# A nanobody against a TSCPD domain-containing protein

The target was a TSCPD domain-containing protein from Desulfuromonadales, possibly a single domain of it. Its site was a largely helical surface mixing hydrophobic and charged side chains.

Target sequence: MTKSPRQRKLTGATYEISTGCGCVYVTCNDQDGQLFEVFAKLGKSGGCGSAIMEGLGRSISIGLRSGVDPADLVKTLQGIQCHRPPSCVDAVAKAVLEHVYSVEK

Starting nanobody: QVQLVESGGGLVQAGGSLRLSCAASGSISSNFAEGWYRQAPGKQRELVAAIFDDGYAIYADSVKGRFTISRDNAKNTVYLQMNSLKPGDTAVYYCNLLSSRGRRFENYWGQGTQVTVSS

Computed backbone of the complex, before any changes:
Amino acid sequence: MTKSPRQRKLTGATYEISTGCGCVYVTCNDQDGQLFEVFAKLGKSGGCGSAIMEGLGRSISIGLRSGVDPADLVKTLQGIQCHRPPSCVDAVAKAVLEHVYSVEK
Amino acid sequence: QVQLVESGGGLVQAGGSLRLSCAASGSISSNFAEGWYRQAPGKQRELVAAIFDDGYAIYADSVKGRFTISRDNAKNTVYLQMNSLKPGDTAVYYCNLLSSRGRRFENYWGQGTQVTVSS
């Protein structure tokens, strides 16, 4: 499966979601009216949590550019828990849902 | 599958209030979000408010502080409380439910209910 080419300029939004470990910042960019890429950043710098969030965002973006449906991403990530809910992974699902609901109608 | 029925629209004077209801029935495989859109004549349909499955709500800037969305899960009903109505709120209001069909998002829409705000 071949990734879709990326235009030089995209538009989108960044969502701030509160979690048990602080704020997660999720950027959702669109191409041709469809969710194209997602970046995730933990507001607290350093440590493994920040690296994991970056890796999650990159993996989601590869999936989206390769034809993965955002609904499948949400179903997979939604409700994943940690000992300090809501989890950072669940926060990414929330941001994607808010983005899809705001843009694709 | 899923049927949405809006009610509560009508004619109201500026400054007044209305409460819209959207009752959902049928087989809902997933309920990611429910919300209200509105469309005035000659304008594009716009999001008014939405409530997500975790209870988080979003609002259009033009209605923040005046409108409140809420959900009664026992009745499968979503409400839009509209206060301090303005003539610019005049539109057909549509209920929307975001679900899935297989692995894709699927939108369900109500028939719409007219809200008219007079001066």
């Amino acid at each position: 499966m071949t990734k879709s080419p990326r235009q030089r300029k995209l538009t989108g939004a960044t969502y701030e979601i509160s979690t048990g470990c602080g704020c997660v910042y999720v950027t959702c960019n669109d191409q041709d009216g469809q969710l194209f890429e997602v970046f995730a950043k933990l507001g607290k710098s350093g440590g493994c949590g920040s690296a994991i969030m970056e890796g999650l965002g990159r993996s989601i973006s590869i999936g989206l550019r390769s034809g993965v449906d955002p609904a499948d991403l949400v179903k997979t990530l939604q409700g994943i828990q940690c000992h300090r809910p809501p989890s950072c992974v669940d926060a990414v699902a929330k941001a994607v849902l808010e983005h899809v609901y705001s843009v694709e109608k | 599958q899923v049927q949405l029925v809006e009610s509560g629209g009508g004619l109201v004077q500026a400054g007044g209030s209305l409460r819209l209801s959207c009752a959902a029935s049928g087989s809902i495989s997933s309920n990611f979000a429910e919300g209200w859109y509105r469309q005035a004549p000659g304008k594009q349909r716009e999001l008014v408010a939405a409530i997500f499955d975790d209870g988080y709500a979003i609002y259009a800037d033009s209605v923040k502080g005046r409108f409140t969305i809420s959900r009664d899960n026992a009745k499968n009903t979503v409400y839009l409380q509209m206060n301090s109505l303005k003539p610019g709120d005049t539109a057909v209001y549509y209920c929307n439910l975001l679900s899935s069909r297989g692995r894709r998002f699927e939108n369900y829409w109500g028939q719409g209910t007219q809200v008219t705000v007079s001066s």

All structures and binding outcomes here were computed, not measured. Numbering is sequential along each chain, rather than by an antibody scheme.

At the start, target Tyr101 lay among binder Ala33, Tyr37, Leu47, Ala50, Phe52, Asn96 and Leu98, and hydrogen-bonded to the backbone of binder Gly35. Each trial made substitutions in the incumbent, the best binder so far.

## The CDR3 edge and CDR2

Trial 1, Ser100Thr/Arg103Gly/Phe105Tyr, was predicted to strengthen binding. The pose shifted, and CDR3 position 100 switched its hydrogen bond from target Lys75 to Asp69. Binder Gly103 gave up arginine's salt bridge to target Asp72 for a backbone hydrogen bond to Gln34. Binder Tyr105 kept target Pro70 and Val100 as neighbours but exchanged Ala71 and Leu97 for Gln34 and Val103. A flexible glycine and a more polar ring may have suited this partly polar edge, though no substitution could be credited alone. All three were carried forward.

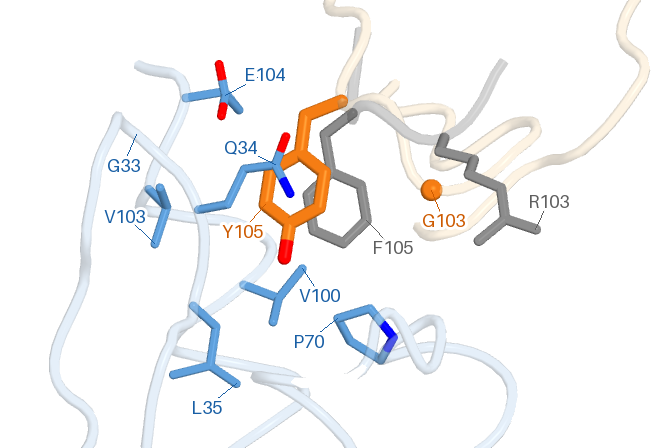
Phe105Tyr and Arg103Gly near target Gln34, Pro70, Val100 and Val103, with the old binder laid onto the new pose, old side chains gray, new ones orange and target residues blue. Each close-up shows one of several predicted models, with close polar atoms joined by dashes; the text goes by what most predictions agree on, which may be fewer bonds.

Trial 2, Phe52Trp/Thr100Ser/Gly103Ser, came out far behind in the prediction. The variant could not be placed reliably. In the incumbent, CDR2's Phe52 rested against target Leu97 and Tyr101, where tryptophan may have been too large; the serines may also have disturbed CDR3's new hydrogen bonds.

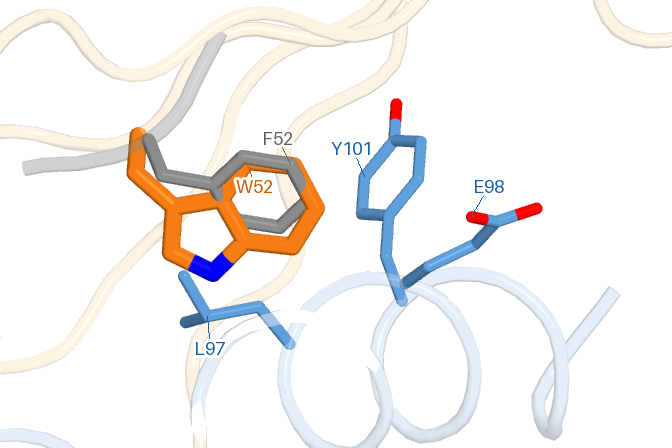
Phe52Trp laid onto the earlier pose, beside target Leu97, Glu98 and Tyr101.

In trial 3, Ile58Val/Thr100Ser, predicted affinity was much lower. No dependable complex emerged. Binder Ile58 had touched target Glu98, and binder Thr100 had bonded to target Asp69. Each substitution removed just one carbon, and serine kept a hydroxyl, so the contacts did not readily explain so large a loss.

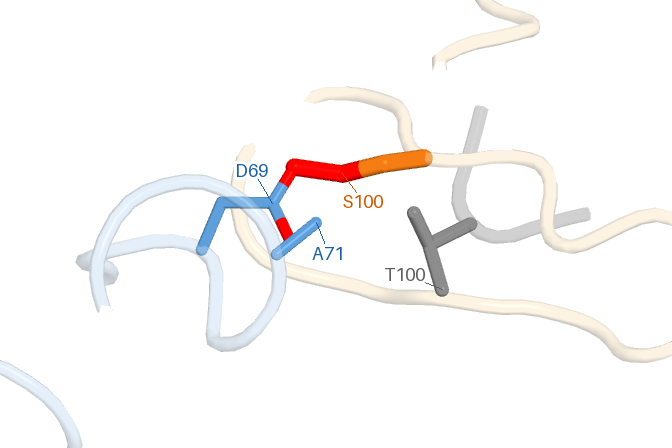
Thr100Ser with target Asp69 and Ala71.

## CDR1 and the hydrophobic patch

Trial 4, Phe32Tyr/Ile58Val/Leu98Ala, was predicted to weaken binding. CDR1's Phe32 had covered target Pro70, Ala71, Leu97, Val100 and Tyr101, whereas neither binder Tyr32 nor Val58 held a consistent contact. CDR3's Ala98 still reached target Tyr101 but lost Val100. A hydroxyl is costly to bury on a nonpolar patch, and the shorter side chains probably loosened the fit.

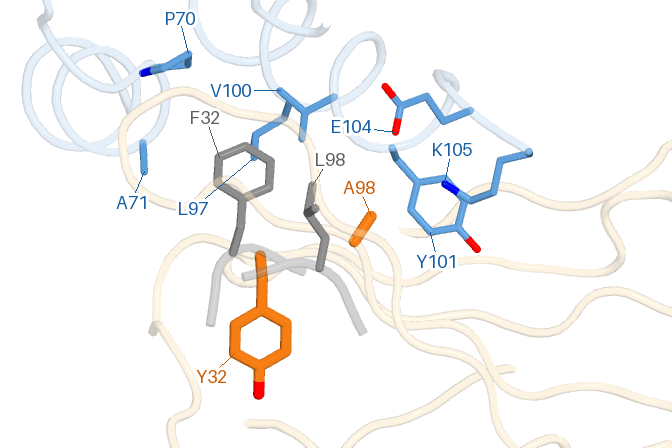
Phe32Tyr and Leu98Ala with target Pro70, Ala71, Leu97, Val100 and Tyr101.

For trial 5, Phe32Ile/Ala50Gln/Asn96Tyr, predicted affinity was far lower. The binding geometry was uncertain. Binder Ala50 and Asn96 had both bordered target Tyr101, the asparagine hydrogen-bonding to it, so larger replacements may have crowded that ring while isoleucine covered less of the patch.

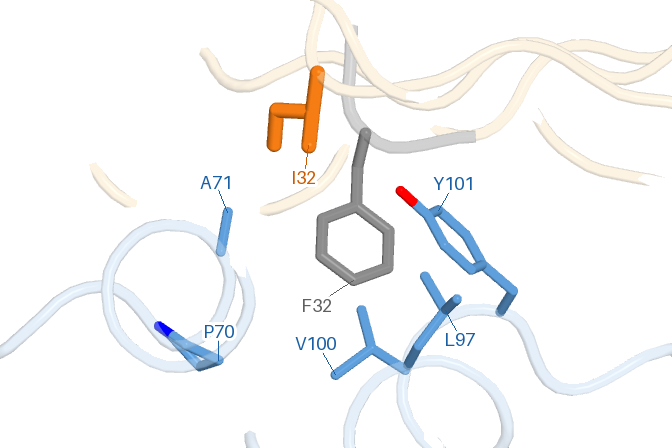
Phe32Ile with target Pro70, Leu97, Val100 and Tyr101.

Trial 6, Glu34Gln/Tyr56Trp, was predicted to weaken binding greatly. CDR1's Glu34 had only grazed target Tyr101, and CDR2's Tyr56 had leaned on target Lys94. Without a trustworthy pose, these modest contacts left the loss unexplained.

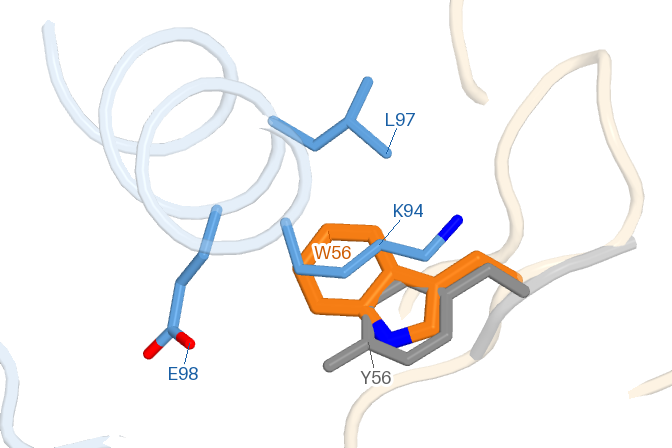
Tyr56Trp laid onto the earlier pose, beside target Lys94, Leu97 and Glu98.

Trial 7, Phe32Trp/Tyr56Trp/Asn96Arg, came out behind in the prediction. In a shifted pose, binder Trp32 kept target Leu97 but left the rest of the patch for Val74, Lys75 and Gln78. Binder Trp56 added target Ile17 and Glu98 to Lys94, and binder Arg96 bonded to the backbones of target Tyr101 and Val103. The new contacts apparently did not repay those lost.

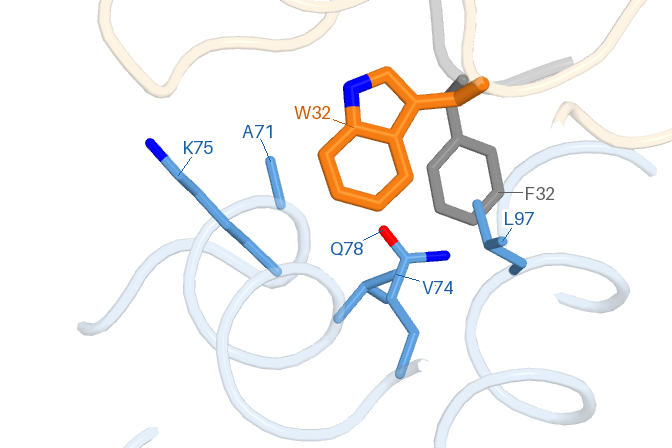
Phe32Trp with target Val74, Lys75, Gln78 and Leu97, the old binder laid onto the new pose.

With Phe32Met/Thr100Gln in trial 8, predicted affinity was much lower. Binder Met32 retained only target Ala71 and Leu97, and binder Gln100 touched target Ala71 instead of bonding to Asp69. CDR3 also lost contacts with target Gln34. Flexible methionine was plausibly a poor stand-in for a broad, flat ring.

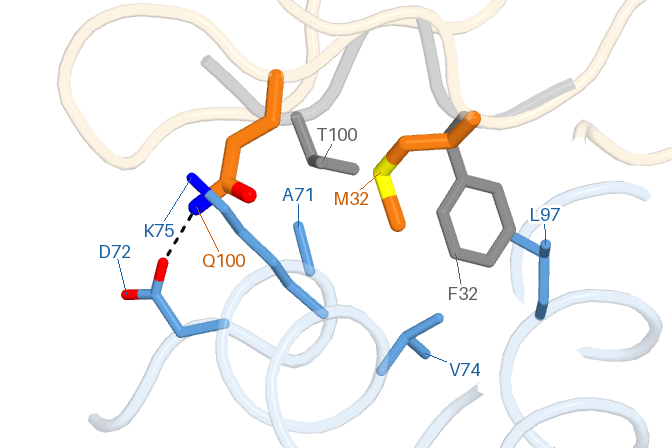
Phe32Met and Thr100Gln with target Ala71 and Leu97, the old binder laid onto the new pose.

## Around target Tyr101 and Lys105

Trial 9, Tyr56Asp/Leu98Phe/Thr100Tyr, fell far behind in the prediction. No reliable arrangement was found. Aromatic rings may have overfilled the spaces where binder Leu98 met target Val100 and Tyr101 and binder Thr100 met target Asp69. Any attraction between binder Asp56 and target Lys94 seemingly did not compensate.

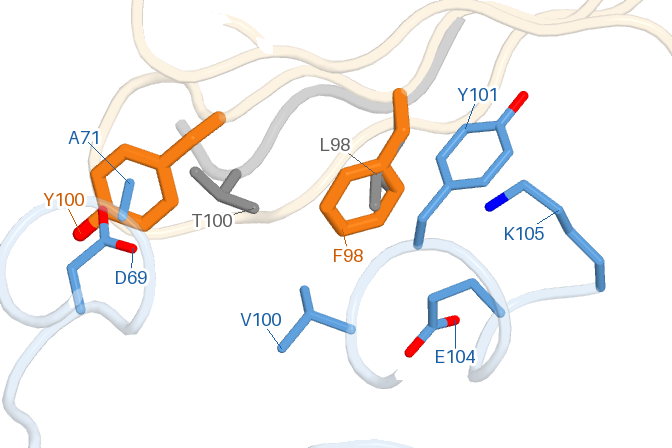
Leu98Phe and Thr100Tyr laid onto the earlier pose, beside target Asp69, Val100 and Tyr101.

Trial 10, Phe52Trp/Tyr105Asp/Asn107His, was predicted to weaken binding sharply. Its pose was unresolved. Aspartate put a charge where binder Tyr105 had covered mostly nonpolar residues, and histidine may have broken binder Asn107's hydrogen bond to target Lys105. Crowding by binder Trp52 was again possible.

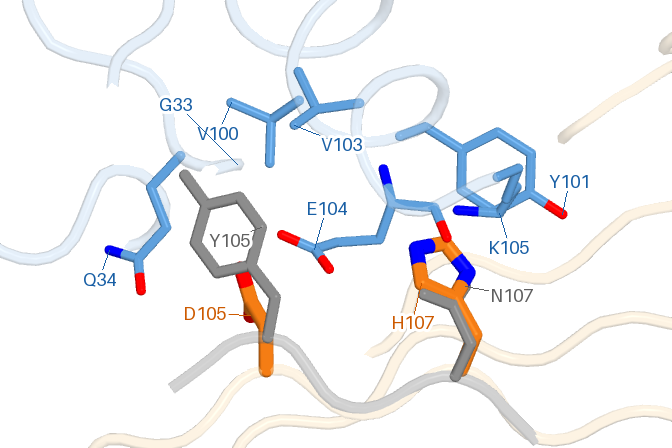
Tyr105Asp and Asn107His laid onto the earlier pose, beside target Gln34, Val100, Val103 and Lys105.

In trial 11, Phe32Tyr/Ala33Ile/Ile58Val, predicted affinity was far lower. The nanobody found no convincing position. Binder Ala33 had sat against target Tyr101, perhaps with no room for a branched side chain, although the other two substitutions had already accompanied a loss in trial 4.

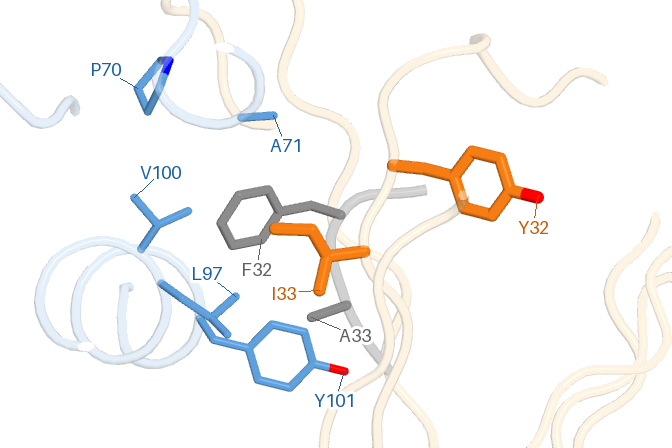
Phe32Tyr and Ala33Ile with target Pro70, Leu97, Val100 and Tyr101.

Trial 12, Phe52Leu/Tyr56Gln, came out far behind in the prediction. The nanobody moved: its Leu52 met target Lys75 rather than Leu97 and Tyr101, and its Gln56 left target Lys94 to bond with Gln78 and the Lys75 backbone. Binder Phe32 and Gly35 both lost target Tyr101, suggesting that one or both CDR2 rings had helped hold the pose.

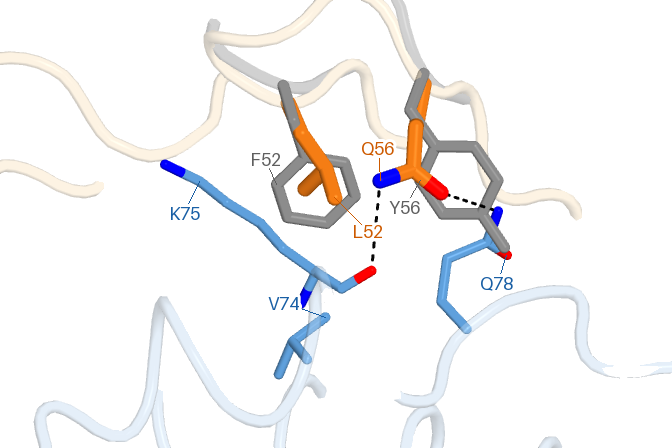
Phe52Leu and Tyr56Gln with target Val74, Lys75 and Gln78, the old binder laid onto the new pose.

Phe32Leu/Leu98Trp, trial 13, was predicted to weaken binding greatly. New contacts could not be assigned with confidence. Both original side chains had touched target Val100 and Tyr101, and shrinking one while enlarging the other probably spoiled the shape match, although both stayed hydrophobic.

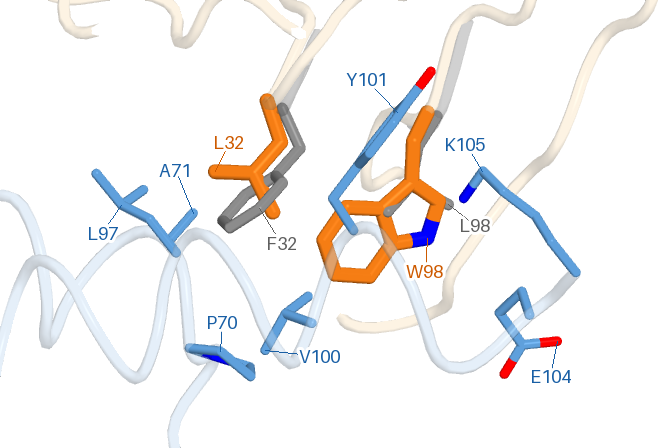
Phe32Leu and Leu98Trp laid onto the earlier pose, beside target Leu97, Val100 and Tyr101.

For trial 14, Glu34Phe/Ala50Lys/Asn107Lys, predicted affinity was much lower. The complex was poorly defined. Binder positions 34 and 50 gained bulk near target Tyr101, while binder Lys107 replaced a hydrogen-bond partner of target Lys105 with a potentially repulsive charge.

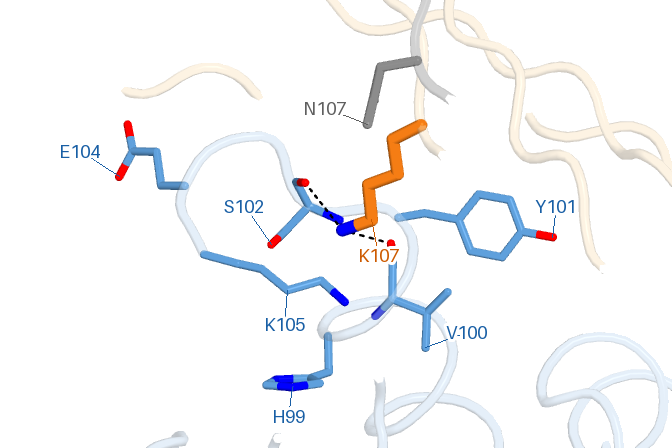
Asn107Lys with target Tyr101, Glu104 and Lys105.

Trial 15, Gly35Glu/Tyr105Phe, landed far behind in the prediction. No credible pose resulted. Binder Gly35's backbone had bonded to target Tyr101, and a charged side chain there may have obstructed the ring. Binder Phe105 had been accommodated in the starting design, making glutamate the likelier cause, though this was not isolated.

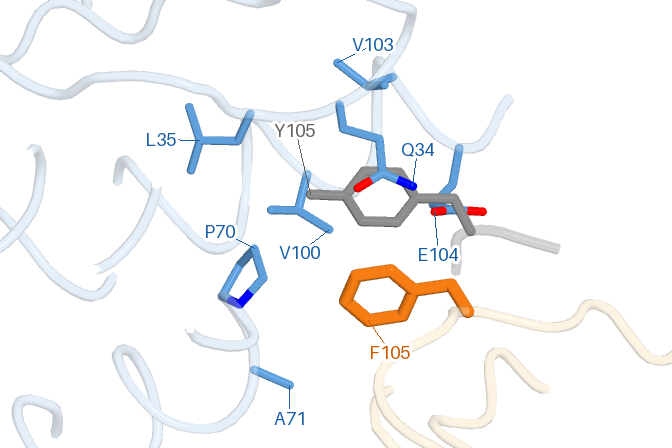
Tyr105Phe with target Gln34, Leu35, Pro70, Val100 and Val103.

## The CDR2 and CDR3 rim

Trial 16, Asp53Ser/Glu106Thr, came out ahead in the prediction. Binder Asp53 had only brushed target Lys75, while binder Glu106 and both replacements made no persistent contact. Two negative charges were removed, but direct contacts did not explain the gain. This variant became the incumbent.

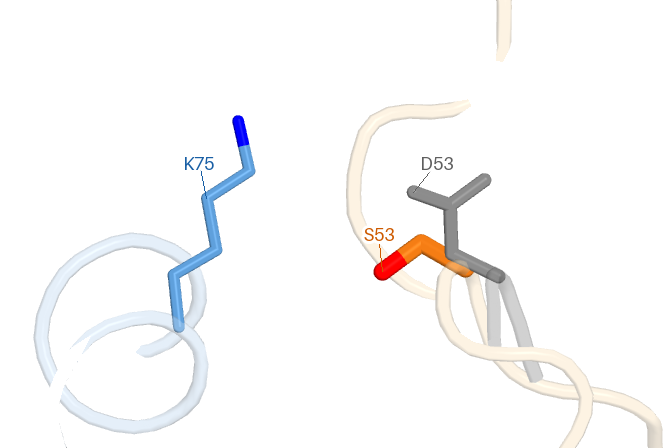
Asp53Ser with target Lys75.

In trial 17, Arg104Thr/Tyr105His, predicted affinity was far lower. The variant's placement was uncertain. Binder Arg104 had scarcely reached target Gln34, but binder Tyr105 had lain against target Gln34, Pro70, Val100 and Val103 and by now bonded to the Leu35 backbone. A smaller, more polar histidine probably could not do both jobs.

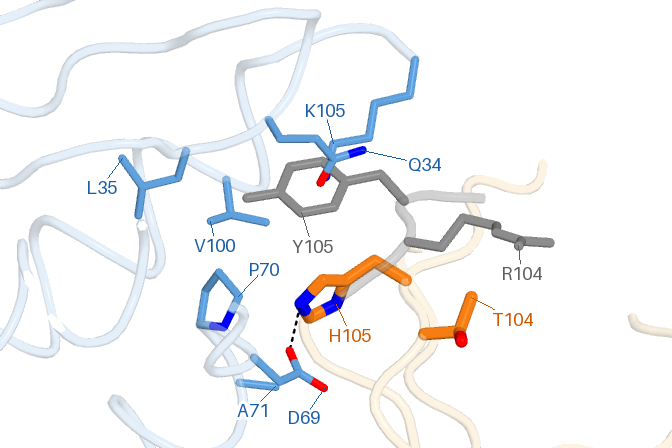
Tyr105His and Arg104Thr with target Gln34, Leu35, Pro70 and Val100.

Trial 18, Phe32Trp/Asp54Tyr, was predicted to weaken binding greatly. Binder Trp32 stayed on the patch and added target Val74, while binder Tyr54 touched target Val74 and Gln78 without aspartate's hydrogen bond to the latter. Binder Thr100 and Asn107 lost packing against target Pro70 and Lys105, respectively. The extra bulk may have unsettled the wider fit.

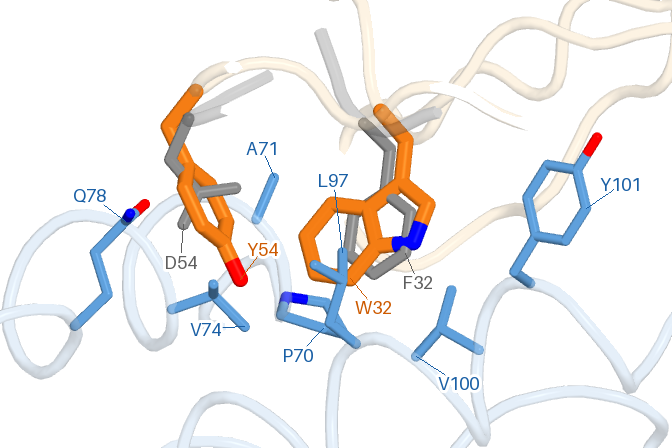
Phe32Trp and Asp54Tyr with target Pro70, Val74, Gln78 and Leu97.

With Ala57Thr/Ser99Asp in trial 19, predicted affinity was higher. Neither position consistently touched the target before or after. Elsewhere, binder Tyr37 and Asn96 gained hydrogen bonds with target Tyr101, while binder Asn107 lost packing against target Lys105. An indirect effect on loop shape was plausible, and both substitutions were kept.

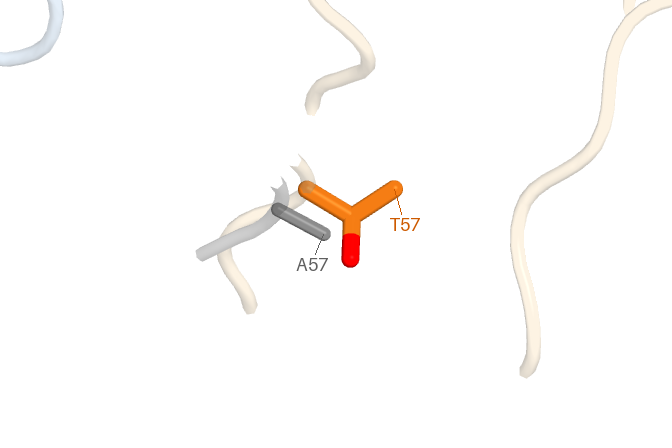
Ala57Thr, with no target residue close enough to be drawn.

## The whole interface

The design from trial 19 was the overall best, far ahead of the start in the prediction. It carried Asp53Ser/Ala57Thr/Ser99Asp/Ser100Thr/Arg103Gly/Phe105Tyr/Glu106Thr.

Final nanobody: QVQLVESGGGLVQAGGSLRLSCAASGSISSNFAEGWYRQAPGKQRELVAAIFSDGYTIYADSVKGRFTISRDNAKNTVYLQMNSLKPGDTAVYYCNLLDTRGGRYTNYWGQGTQVTVSS

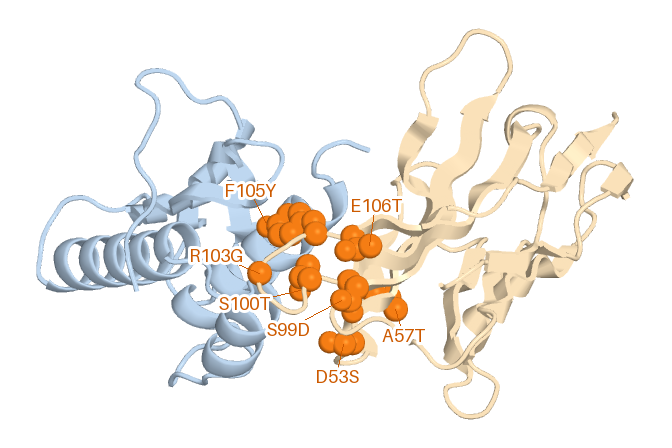
The final complex, with the target pale blue, the binder pale orange and side chains that differ from the start as orange spheres.

The predictions favored a close-fitting pocket for target Tyr101, built from the binder's small Ala33, Gly35 and Ala50, hydrophobic Leu47, Phe52 and Leu98, and hydrogen-bonding Tyr37 and Asn96. They favored phenylalanine at binder position 32, over target Pro70, Ala71, Leu97 and Val100, and tyrosine at binder position 105, combining packing with a bond to the target backbone.

Around this core, they favored binder Thr100 facing target Asp69, binder Gly103 beside target Gln34, binder Asp54 pairing with target Gln78 and Lys94, binder Tyr56 and Ile58 along the target helix, and neutral binder Asn107 beside target Lys105.

Because substitutions always came in groups, these preferences remain inferences. Predicted gains came from remodelling the CDR3 edge and changing positions with little direct contact. The predictions argued against adding bulk or charge around target Tyr101, trimming the binder's hydrophobic contacts, or replacing its Phe32, Phe52, Tyr56 or Tyr105, even with another aromatic residue.